Designing a minibinder against a bacterial MPN domain-containing protein

The target is a bacterial MPN domain-containing protein, possibly one domain of a larger chain.

Target sequence: MGLTLDTQHQLAIENHAESTYPEECCGLLLGKHRGEVKTLLEVLPTPNNWDSEAADAYATVEGKPQGDYSRQRRFSIAPEVLLRAQKDARDRNLDIIGIYHSHPDHPAVPSEFDRAIAWQQYSYIIVAVEEGKACDFRSWSLDEHHQFQPEETIIIKG

The site includes helical stretches around target Ala57, from Pro79 to Arg90, and around Ala116, together with loops carrying Trp119, Gln120, Glu144 and His145. The binder has 94 residues and meets this surface with its first two helices.

Starting design: GPLEDLRYLLEFLIKQFKFRAEYFLRNAKNRGKYKDVKELFEFEFNMHKYMFITLKKYFKKEFKDDKKLVKELEELIDKFLKELKSIFEKALSQ

Structure prediction before any mutation:
């Protein structure tokens, strides 16, 4: 289980995270999924669609009311954005291989909310942004027990 | 077309839901906490209901001039939600 990407992909994700600070940014990772190895080919930024309707739908996670959180601590990708991205990827012989988001002023470690909504086989890139500067870039994936594990990440010069 | 695009998304989501159901049931069996499993399944179902309410609104606007297509898209969503509910209820009866 590993993710390969290049420095241009990392820069694009970090720039999106910094420009969205103090809110969480998010987006999709397009590439190829060959068994347990994933290669990122395109970063697709998406709007953070978190709002009161999203908070109501999730209601409470791990005893924490989701209505207490704003886009500074939560993100959402609209389902029509995902629908269109899946079609676009399919038309271009690409896969959606993951999701990225940022943690403004928090570590690049998945929250219990991140784990609760996560999908199997996806890479989850988290960028920590401290005081508006990207300072940590980590990838995670779910194991067979629905627990996040550090994902081996290879960053090549693009 | 739009119906096939939606089918691909729904197939992905049902596969993910089945993975989660397997995990939740295995975890509850190991820890004896079936209350946690019910709450997680209810969370999962409500998340999908929200997603699909949002999608229905999107389809009504996007395809406002094709009422037949909108109805077909909505019917496909409703069928999927019934399938999720069936999987959820079956899992809780074990």
């Amino acid at each position: 289980m590993g993710l390969t990407l290049d420095t241009q992909h990392q820069l694009a994700i970090e720039n999106h995270a910094e420009s969205t600070y103090p809110e969480e940014c998010c987006g999709l990772l397009l590439g190829k999924h060959r068994g347990e190895v994933k290669t990122l080919l395109e970063v697709l930024p998406t709007p953070n669609n978190w709002d009161s309707e999203a908070a109501d739908a999730y209601a409470t996670v791990e005893g924490k009311p989701q209505g207490d959180y704003s886009r500074q601590r939560r993100f959402s990708i609209a389902p029509e954005v995902l629908l269109r991205a899946q079609k676009d990827a399919r038309d271009r012989n690409l896969d959606i291989i993951g999701i990225y988001h940022s943690h403004p002023d928090h570590p690049a470690v998945p929250s219990e909310f991140d784990r609760a909504i996560a999908w199997q086989q996806y890479s989850y890139i988290i960028v920590a942004v401290e005081e508006g500067k990207a300072c940590d870039f980590r990838s995670w994936s779910l194991d067979e027990h629905h627990q996040f594990q550090p994902e081996e990440t290879i960053i090549i010069k693009g | 077309g739009p119906l096939e695009d939606l089918r691909y998304l729904l197939e992905f989501l049902i596969k993910q839901f089945k993975f989660r159901a397997e995990y939740f049931l295995r975890n509850a069996k190991n820890r004896g906490k079936y209350k946690d499993v019910k709450e997680l399944f209810e969370f999962e179902f409500n998340m999908h209901k929200y997603m699909f309410i949002t999608l229905k609104k999107y389809f009504k606007k996007e395809f406002k001039d094709d009422k037949k297509l909108v109805k077909e898209l909505e019917e496909l969503i409703d069928k999927f939600l019934k399938e999720l509910k069936s999987i959820f209820e079956k899992a809780l009866s074990q």

All structures and effects on binding described here are computational predictions, not experimental measurements. Each design is made from the incumbent, the best design so far, and compared with it. Substitutions always refer to binder residues.

Leu9, in the first helix, rests against target Leu82, Leu83 and Gln86, with a backbone hydrogen bond to Gln86. What does Leu9→His do?

Result: Predicted binding is weaker, and the starting design remains the incumbent. His9 keeps the hydrogen bond but trades the leucines for target Lys87 and Arg90. The binder shifts, and its Phe12 and Leu13 leave target Trp119. A polar ring probably suits the greasy leucine patch poorly.

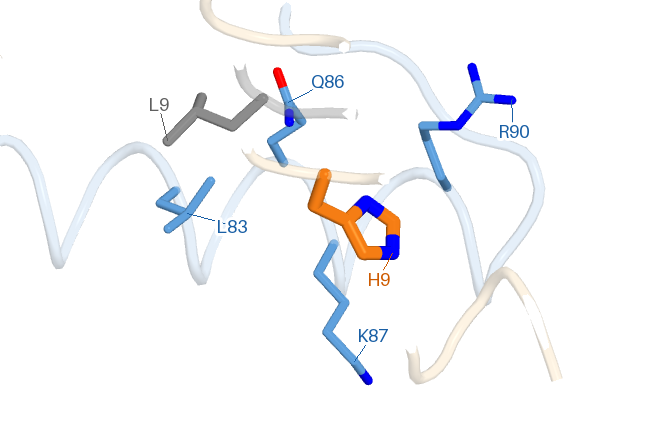
Leu9→His near target Leu83, Gln86, Lys87 and Arg90, with the old binder laid onto the new pose, the old side chain gray, the new one orange and target residues blue. The close-ups each come from a single predicted structure, whose polar contacts are dashed; the text counts only contacts that most of the models share.

Asp5, in the first helix, touches target Lys87 and forms a salt bridge with Arg90, while Thr54, in the second, lies against target Pro79. How does Asp5→Asn + Thr54→Asn fare?

Result: The design underperforms in silico by a large margin and is dropped. Asn5 still touches Lys87, but the salt bridge becomes a hydrogen bond. Asn54 leaves Pro79 and only grazes target Glu53. The lost charge pairing, the lost nonpolar contact or both could be responsible.

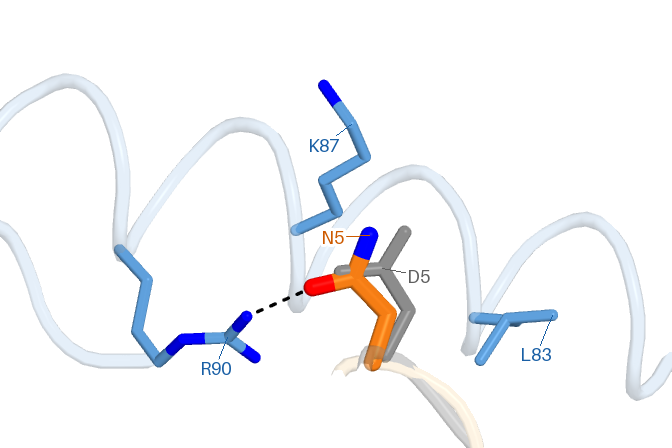
Asp5→Asn with target Leu83, Lys87 and Arg90.

Arg26, in the first helix, hydrogen-bonds to the backbone of target Glu144. What follows from Arg26→Met?

Result: Predicted binding is reduced, so arginine stays. Met26 has no lasting contact with the target, and farther away binder Leu9 loses target Leu82 and binder Phe12 loses target Trp119. Methionine cannot donate a side-chain hydrogen bond, so the substitution may release a tether at this end of the helix.

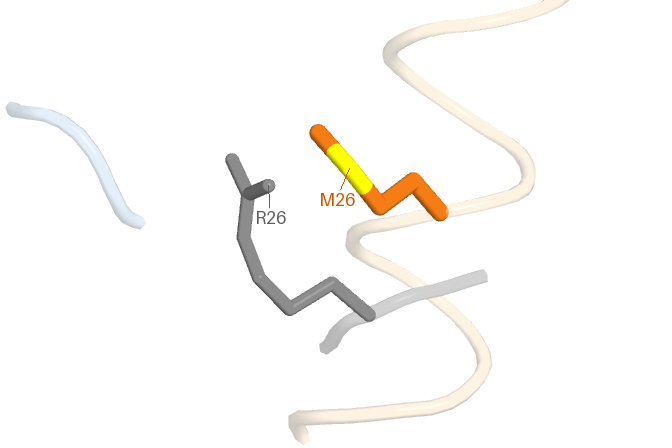
Arg26→Met, with the old binder laid onto the new pose and no target residue near enough to draw.

Phe43, in the second helix, sits against target Tyr58, Val61, Ala116 and Ile117. What is the effect of Phe43→Glu?

Result: Predicted binding is essentially unchanged, and the incumbent holds. Glu43 gives up the hydrophobic cluster and hydrogen-bonds to target Thr60. The new bond may offer some compensation, but the contacts do not fully explain why so much packing can go at no evident cost.

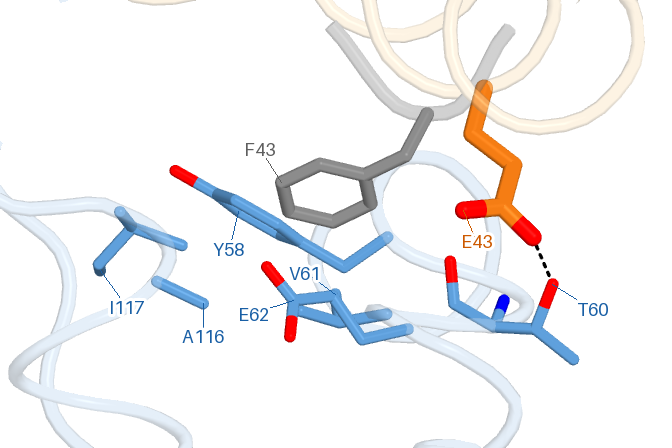
Phe43→Glu with target Tyr58, Thr60, Val61, Ala116 and Ile117.

Leu9 again starts out against target Leu82, Leu83 and Gln86. How does Leu9→Phe compare?

Result: This design outperforms the incumbent in silico and replaces it. Phe9 keeps the same partners and the backbone hydrogen bond to Gln86. Elsewhere, binder Met51 reaches target Trp119, and binder Arg20 gains a hydrogen bond to target His146. The larger nonpolar side chain probably covers the leucine patch more fully. Given the histidine result, hydrophobicity seems to matter more than simply having a ring.

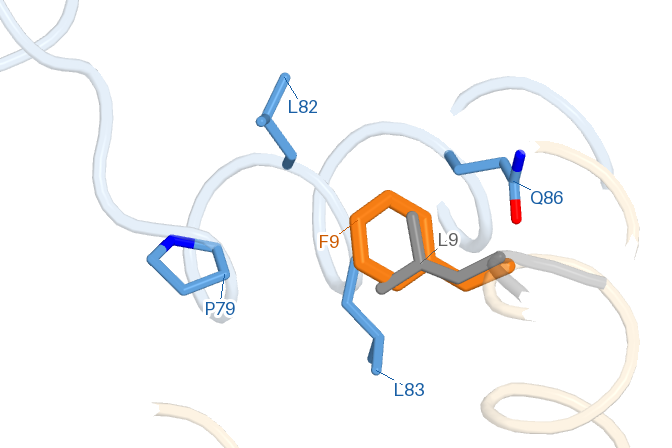
Leu9→Phe with target Pro79, Leu82, Leu83 and Gln86.

In the incumbent, now carrying Phe9, Phe43 contacts target Tyr58, Val61, Phe113, Ala116 and Ile117. Met51, also in the second helix, touches target Pro79 and Trp119. What happens with Phe43→Trp + Met51→Phe?

Result: Predicted binding is much weaker, and neither substitution is kept. Trp43 retains most of its neighbors and hydrogen-bonds to the backbone of target Tyr58, but loses Phe113. Phe51 keeps Pro79 and exchanges Trp119 for target Leu82. The bulkier, stiffer side chains may hinder the helix from seating well, though the loss cannot be assigned to either alone.

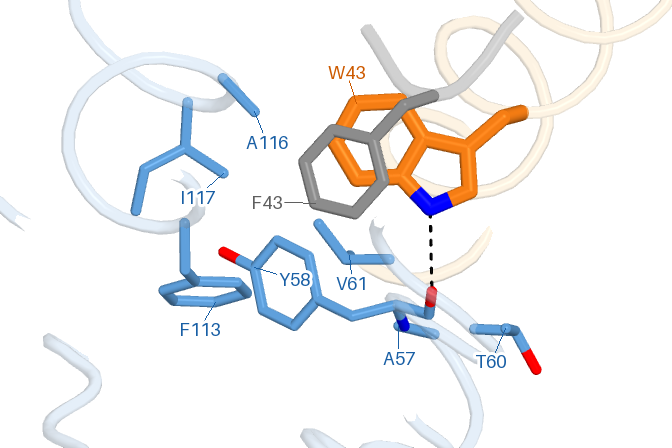
Phe43→Trp with target Tyr58, Val61, Phe113, Ala116 and Ile117.

Arg20, in the first helix, hydrogen-bonds to target His146 and the backbone of Ala116. Glu44, in the second, only brushes target Ala116 and Trp119. What comes of swapping the charges with Arg20→Glu + Glu44→Arg?

Result: There is no clear change in predicted binding, and the swap is not adopted. Glu20 just skims Trp119, while Arg44 touches His146 and hydrogen-bonds to the backbone of target Ala116 and Ala118. The arginine appears to do much the same job from the other helix, which would explain the even outcome.

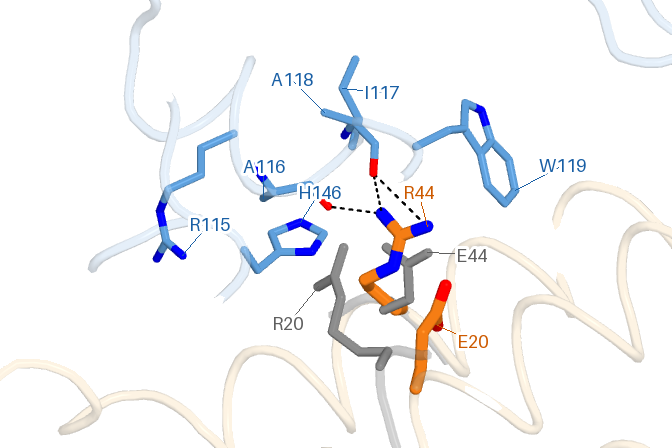
Arg20→Glu + Glu44→Arg with target Ala116, Ala118, Trp119 and His146.

Phe19, in the first helix, leans on target Gln120, and Glu44 has only its faint contact with target Ala116 and Trp119. How does Phe19→Tyr + Glu44→Lys perform?

Result: The design is level with the incumbent in silico and is set aside. Tyr19 keeps Gln120, and Lys44 hydrogen-bonds to the backbone of target Ala116 and Ala118. However, binder Arg20 loses its own bond to Ala116, and binder Arg26 loses target Glu144. Lys44 and Arg20 may be competing for the same backbone oxygens.

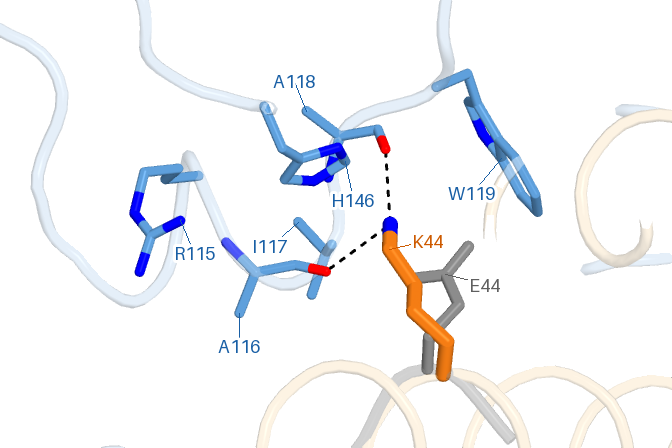
Glu44→Lys with target Ala116, Ile117, Ala118, Trp119 and His146.

Tyr23, in the first helix, lies against target His145 and His146. Binder Tyr58, in the second, touches target Glu80 and hydrogen-bonds to Arg84. What does Tyr23→Asn + Tyr58→His do?

Result: Predicted binding stays about the same, and the incumbent keeps both tyrosines. Asn23 retains only His146, and His58 touches Glu80 without the bond to Arg84. The lost contacts probably contribute little.

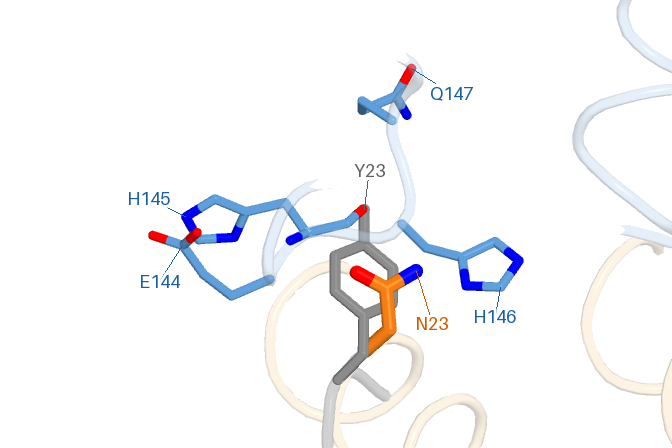
Tyr23→Asn with target Glu144, His145, His146 and Gln147.

Arg20 still bonds to target His146 and the Ala116 backbone, with Glu44 lightly touching target Ala116 and Trp119. What is the outcome of Arg20→Ile + Glu44→Lys?

Result: Predicted binding is improved, and this becomes the incumbent, carrying Phe9, Ile20 and Lys44. Ile20 rests against His146, and Lys44 hydrogen-bonds to the backbone of target Ala116, Ile117 and Ala118. Binder Phe19 also reaches target Gln121. Lysine's positive tip suits the carbonyl oxygens exposed where a helix ends, and a nonpolar residue at 20 would not compete for them. Lys44 brought no gain alongside Arg20 and Tyr19, so the credit belongs to the pair.

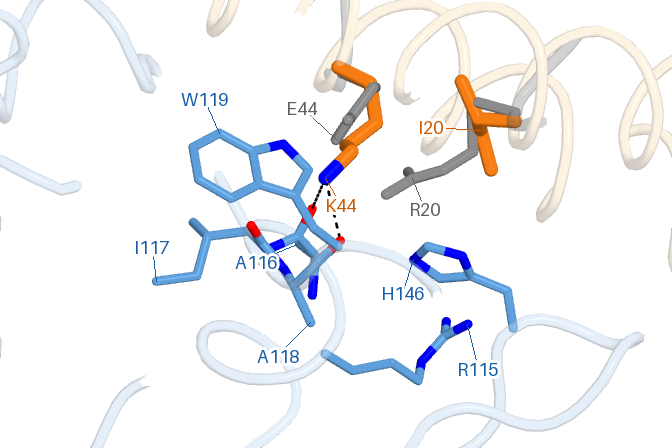
Arg20→Ile + Glu44→Lys with target Ala116, Ile117, Ala118 and His146.

Gln16, in the first helix, touches target Trp119 and Gln120 and hydrogen-bonds to the Gln120 backbone. Leu40, in the second, contacts target Ala116 and His146. How does Gln16→Asn + Leu40→Ala compare?

Result: The design underperforms in silico and is discarded. Asn16 keeps Trp119 but no longer reaches Gln120, and Ala40 makes no steady contact. Binder Ile20 also loses His146, and binder His48 loses its hydrogen bond to Trp119. Both side chains may be too short to span the gap, although their separate effects are unknown.

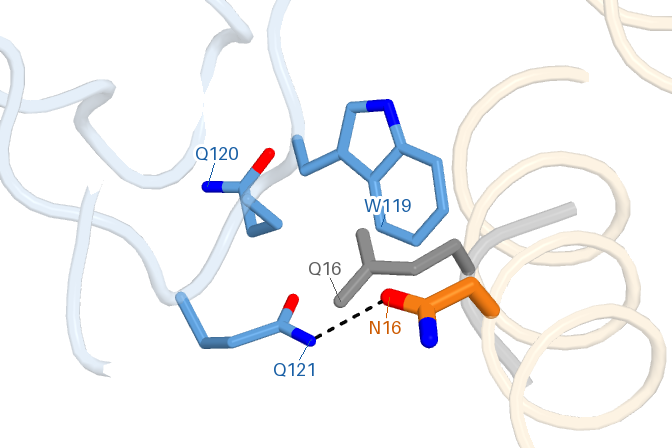
Gln16→Asn with target Trp119, Gln120 and Gln121.

Leu40 touches target Ala116 and His146, and nearby Phe43 meets target Tyr58, Val61, Ala116 and Ile117. What results from Leu40→Val + Phe43→Leu?

Result: Predicted binding is comparable, so the incumbent stands. Val40 keeps Ala116, while Leu43 settles against target Thr60, Phe113 and Ala116. Binder Lys44 adds packing with target Ile117, and binder Tyr50 with target Tyr58. Neighbors seem able to make up for moderately smaller side chains here.

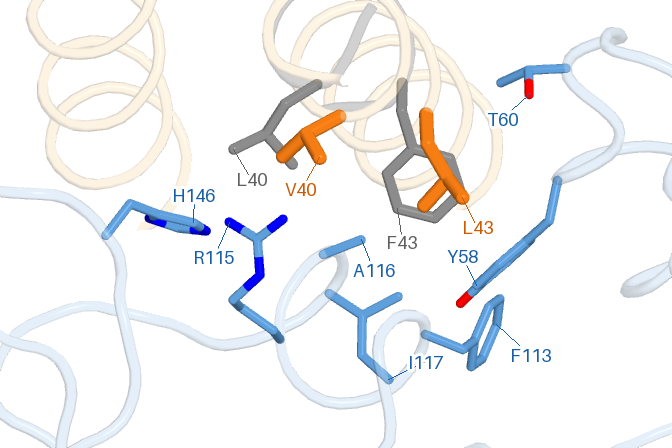
Leu40→Val + Phe43→Leu with target Tyr58, Thr60, Phe113, Ala116 and His146.

Tyr50, in the second helix, lies against target Glu53 and Ala57. What does Tyr50→Arg do?

Result: The design ties with the incumbent in silico and is not kept. Arg50 touches Ala57 but forms no salt bridge with Glu53. Its long stem may stand in adequately for the ring.

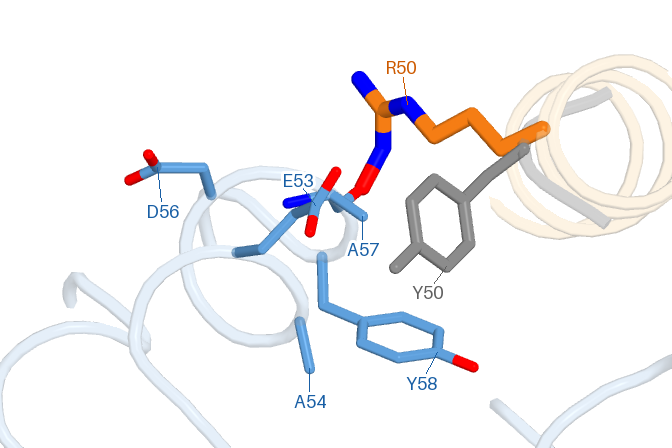
Tyr50→Arg with target Glu53, Ala54, Asp56 and Ala57.

Tyr23 contacts target His145 and His146 and now also hydrogen-bonds to the His145 backbone. How does Tyr23→Leu fare?

Result: Predicted binding hardly moves, and tyrosine remains. Leu23 touches only His145, without the hydrogen bond, and binder Ile20 loses target His146. Together with the asparagine variant, this suggests a tolerant position.

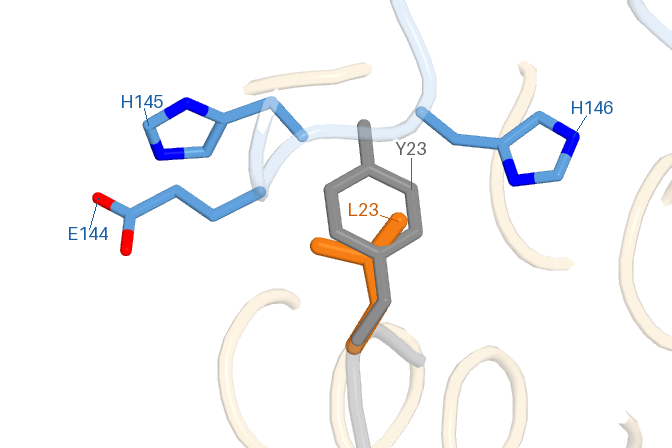
Tyr23→Leu with target Glu144, His145 and His146.

Asp36, in the second helix, forms a salt bridge with target Arg115. What is the effect of Asp36→Asn?

Result: Predicted binding is about equal, and the substitution is not carried forward. Asn36 has no stable contact with the target. The salt bridge may be worth little, as is common for charge pairs exposed to water.

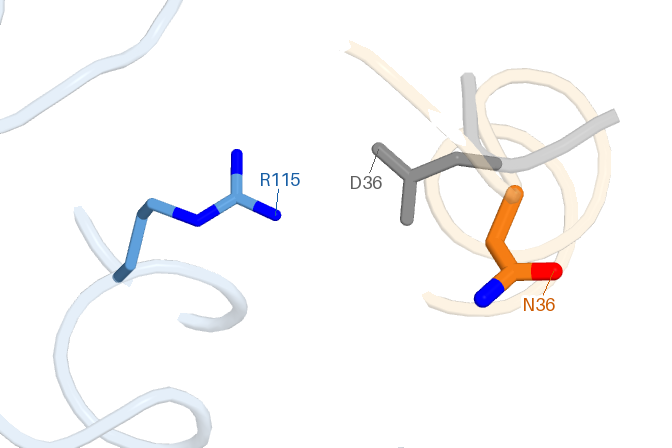
Asp36→Asn with target Arg115.

Phe59, in the second helix, only grazes target Leu83. What happens with Phe59→Tyr?

Result: The incumbent stays, with predicted binding effectively unchanged. Tyr59 makes the same marginal contact, and its added hydroxyl apparently finds no partner on the target.

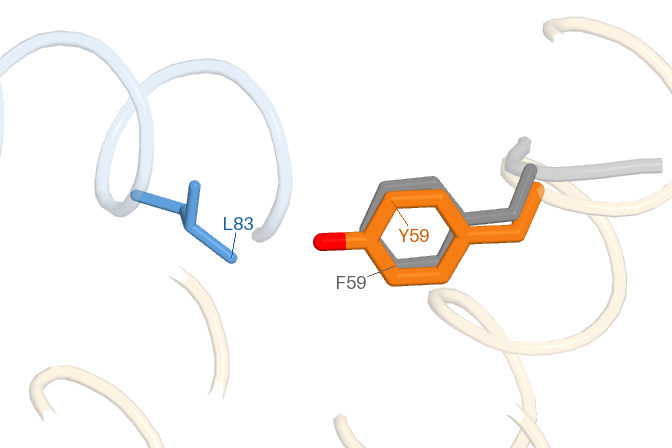
Phe59→Tyr with target Leu83.

The best design overall carries Leu9→Phe + Arg20→Ile + Glu44→Lys. It outperforms the starting design in silico, and its interface is predicted with confidence.

Final design: GPLEDLRYFLEFLIKQFKFIAEYFLRNAKNRGKYKDVKELFEFKFNMHKYMFITLKKYFKKEFKDDKKLVKELEELIDKFLKELKSIFEKALSQ

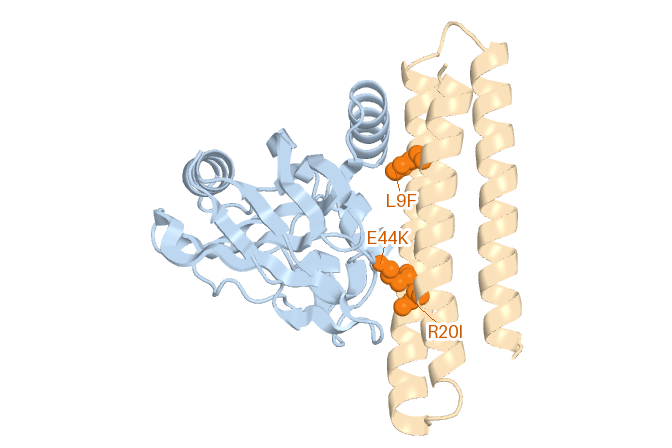
The final complex, with the target pale blue, the binder pale orange and the side chains that differ from the start shown as orange spheres.

The predictions favor a large hydrophobic side chain at binder position 9, covering target Leu82 and Leu83, with phenylalanine preferred to leucine and histidine disfavored. They also favor lysine at 44, facing the target backbone from Ala116 to Ala118, paired with isoleucine at 20 against target His146. Arginine at 26, reaching the target Glu144 backbone, is preferred to methionine.

Binder Phe12, Leu13, Met47 and Met51 surround target Trp119 with nonpolar side chains, though none was tested alone. Evidence from paired substitutions supports keeping Asp5 opposite target Arg90, Thr54 against target Pro79, Gln16 within reach of target Gln120, and a side chain larger than alanine at 40. Enlarging 43 and 51 together is strongly disfavored. Binder positions 19, 23, 36, 50, 58 and 59 appear tolerant of the substitutions tried, and 43 accepts leucine or even glutamate with little change in predicted binding.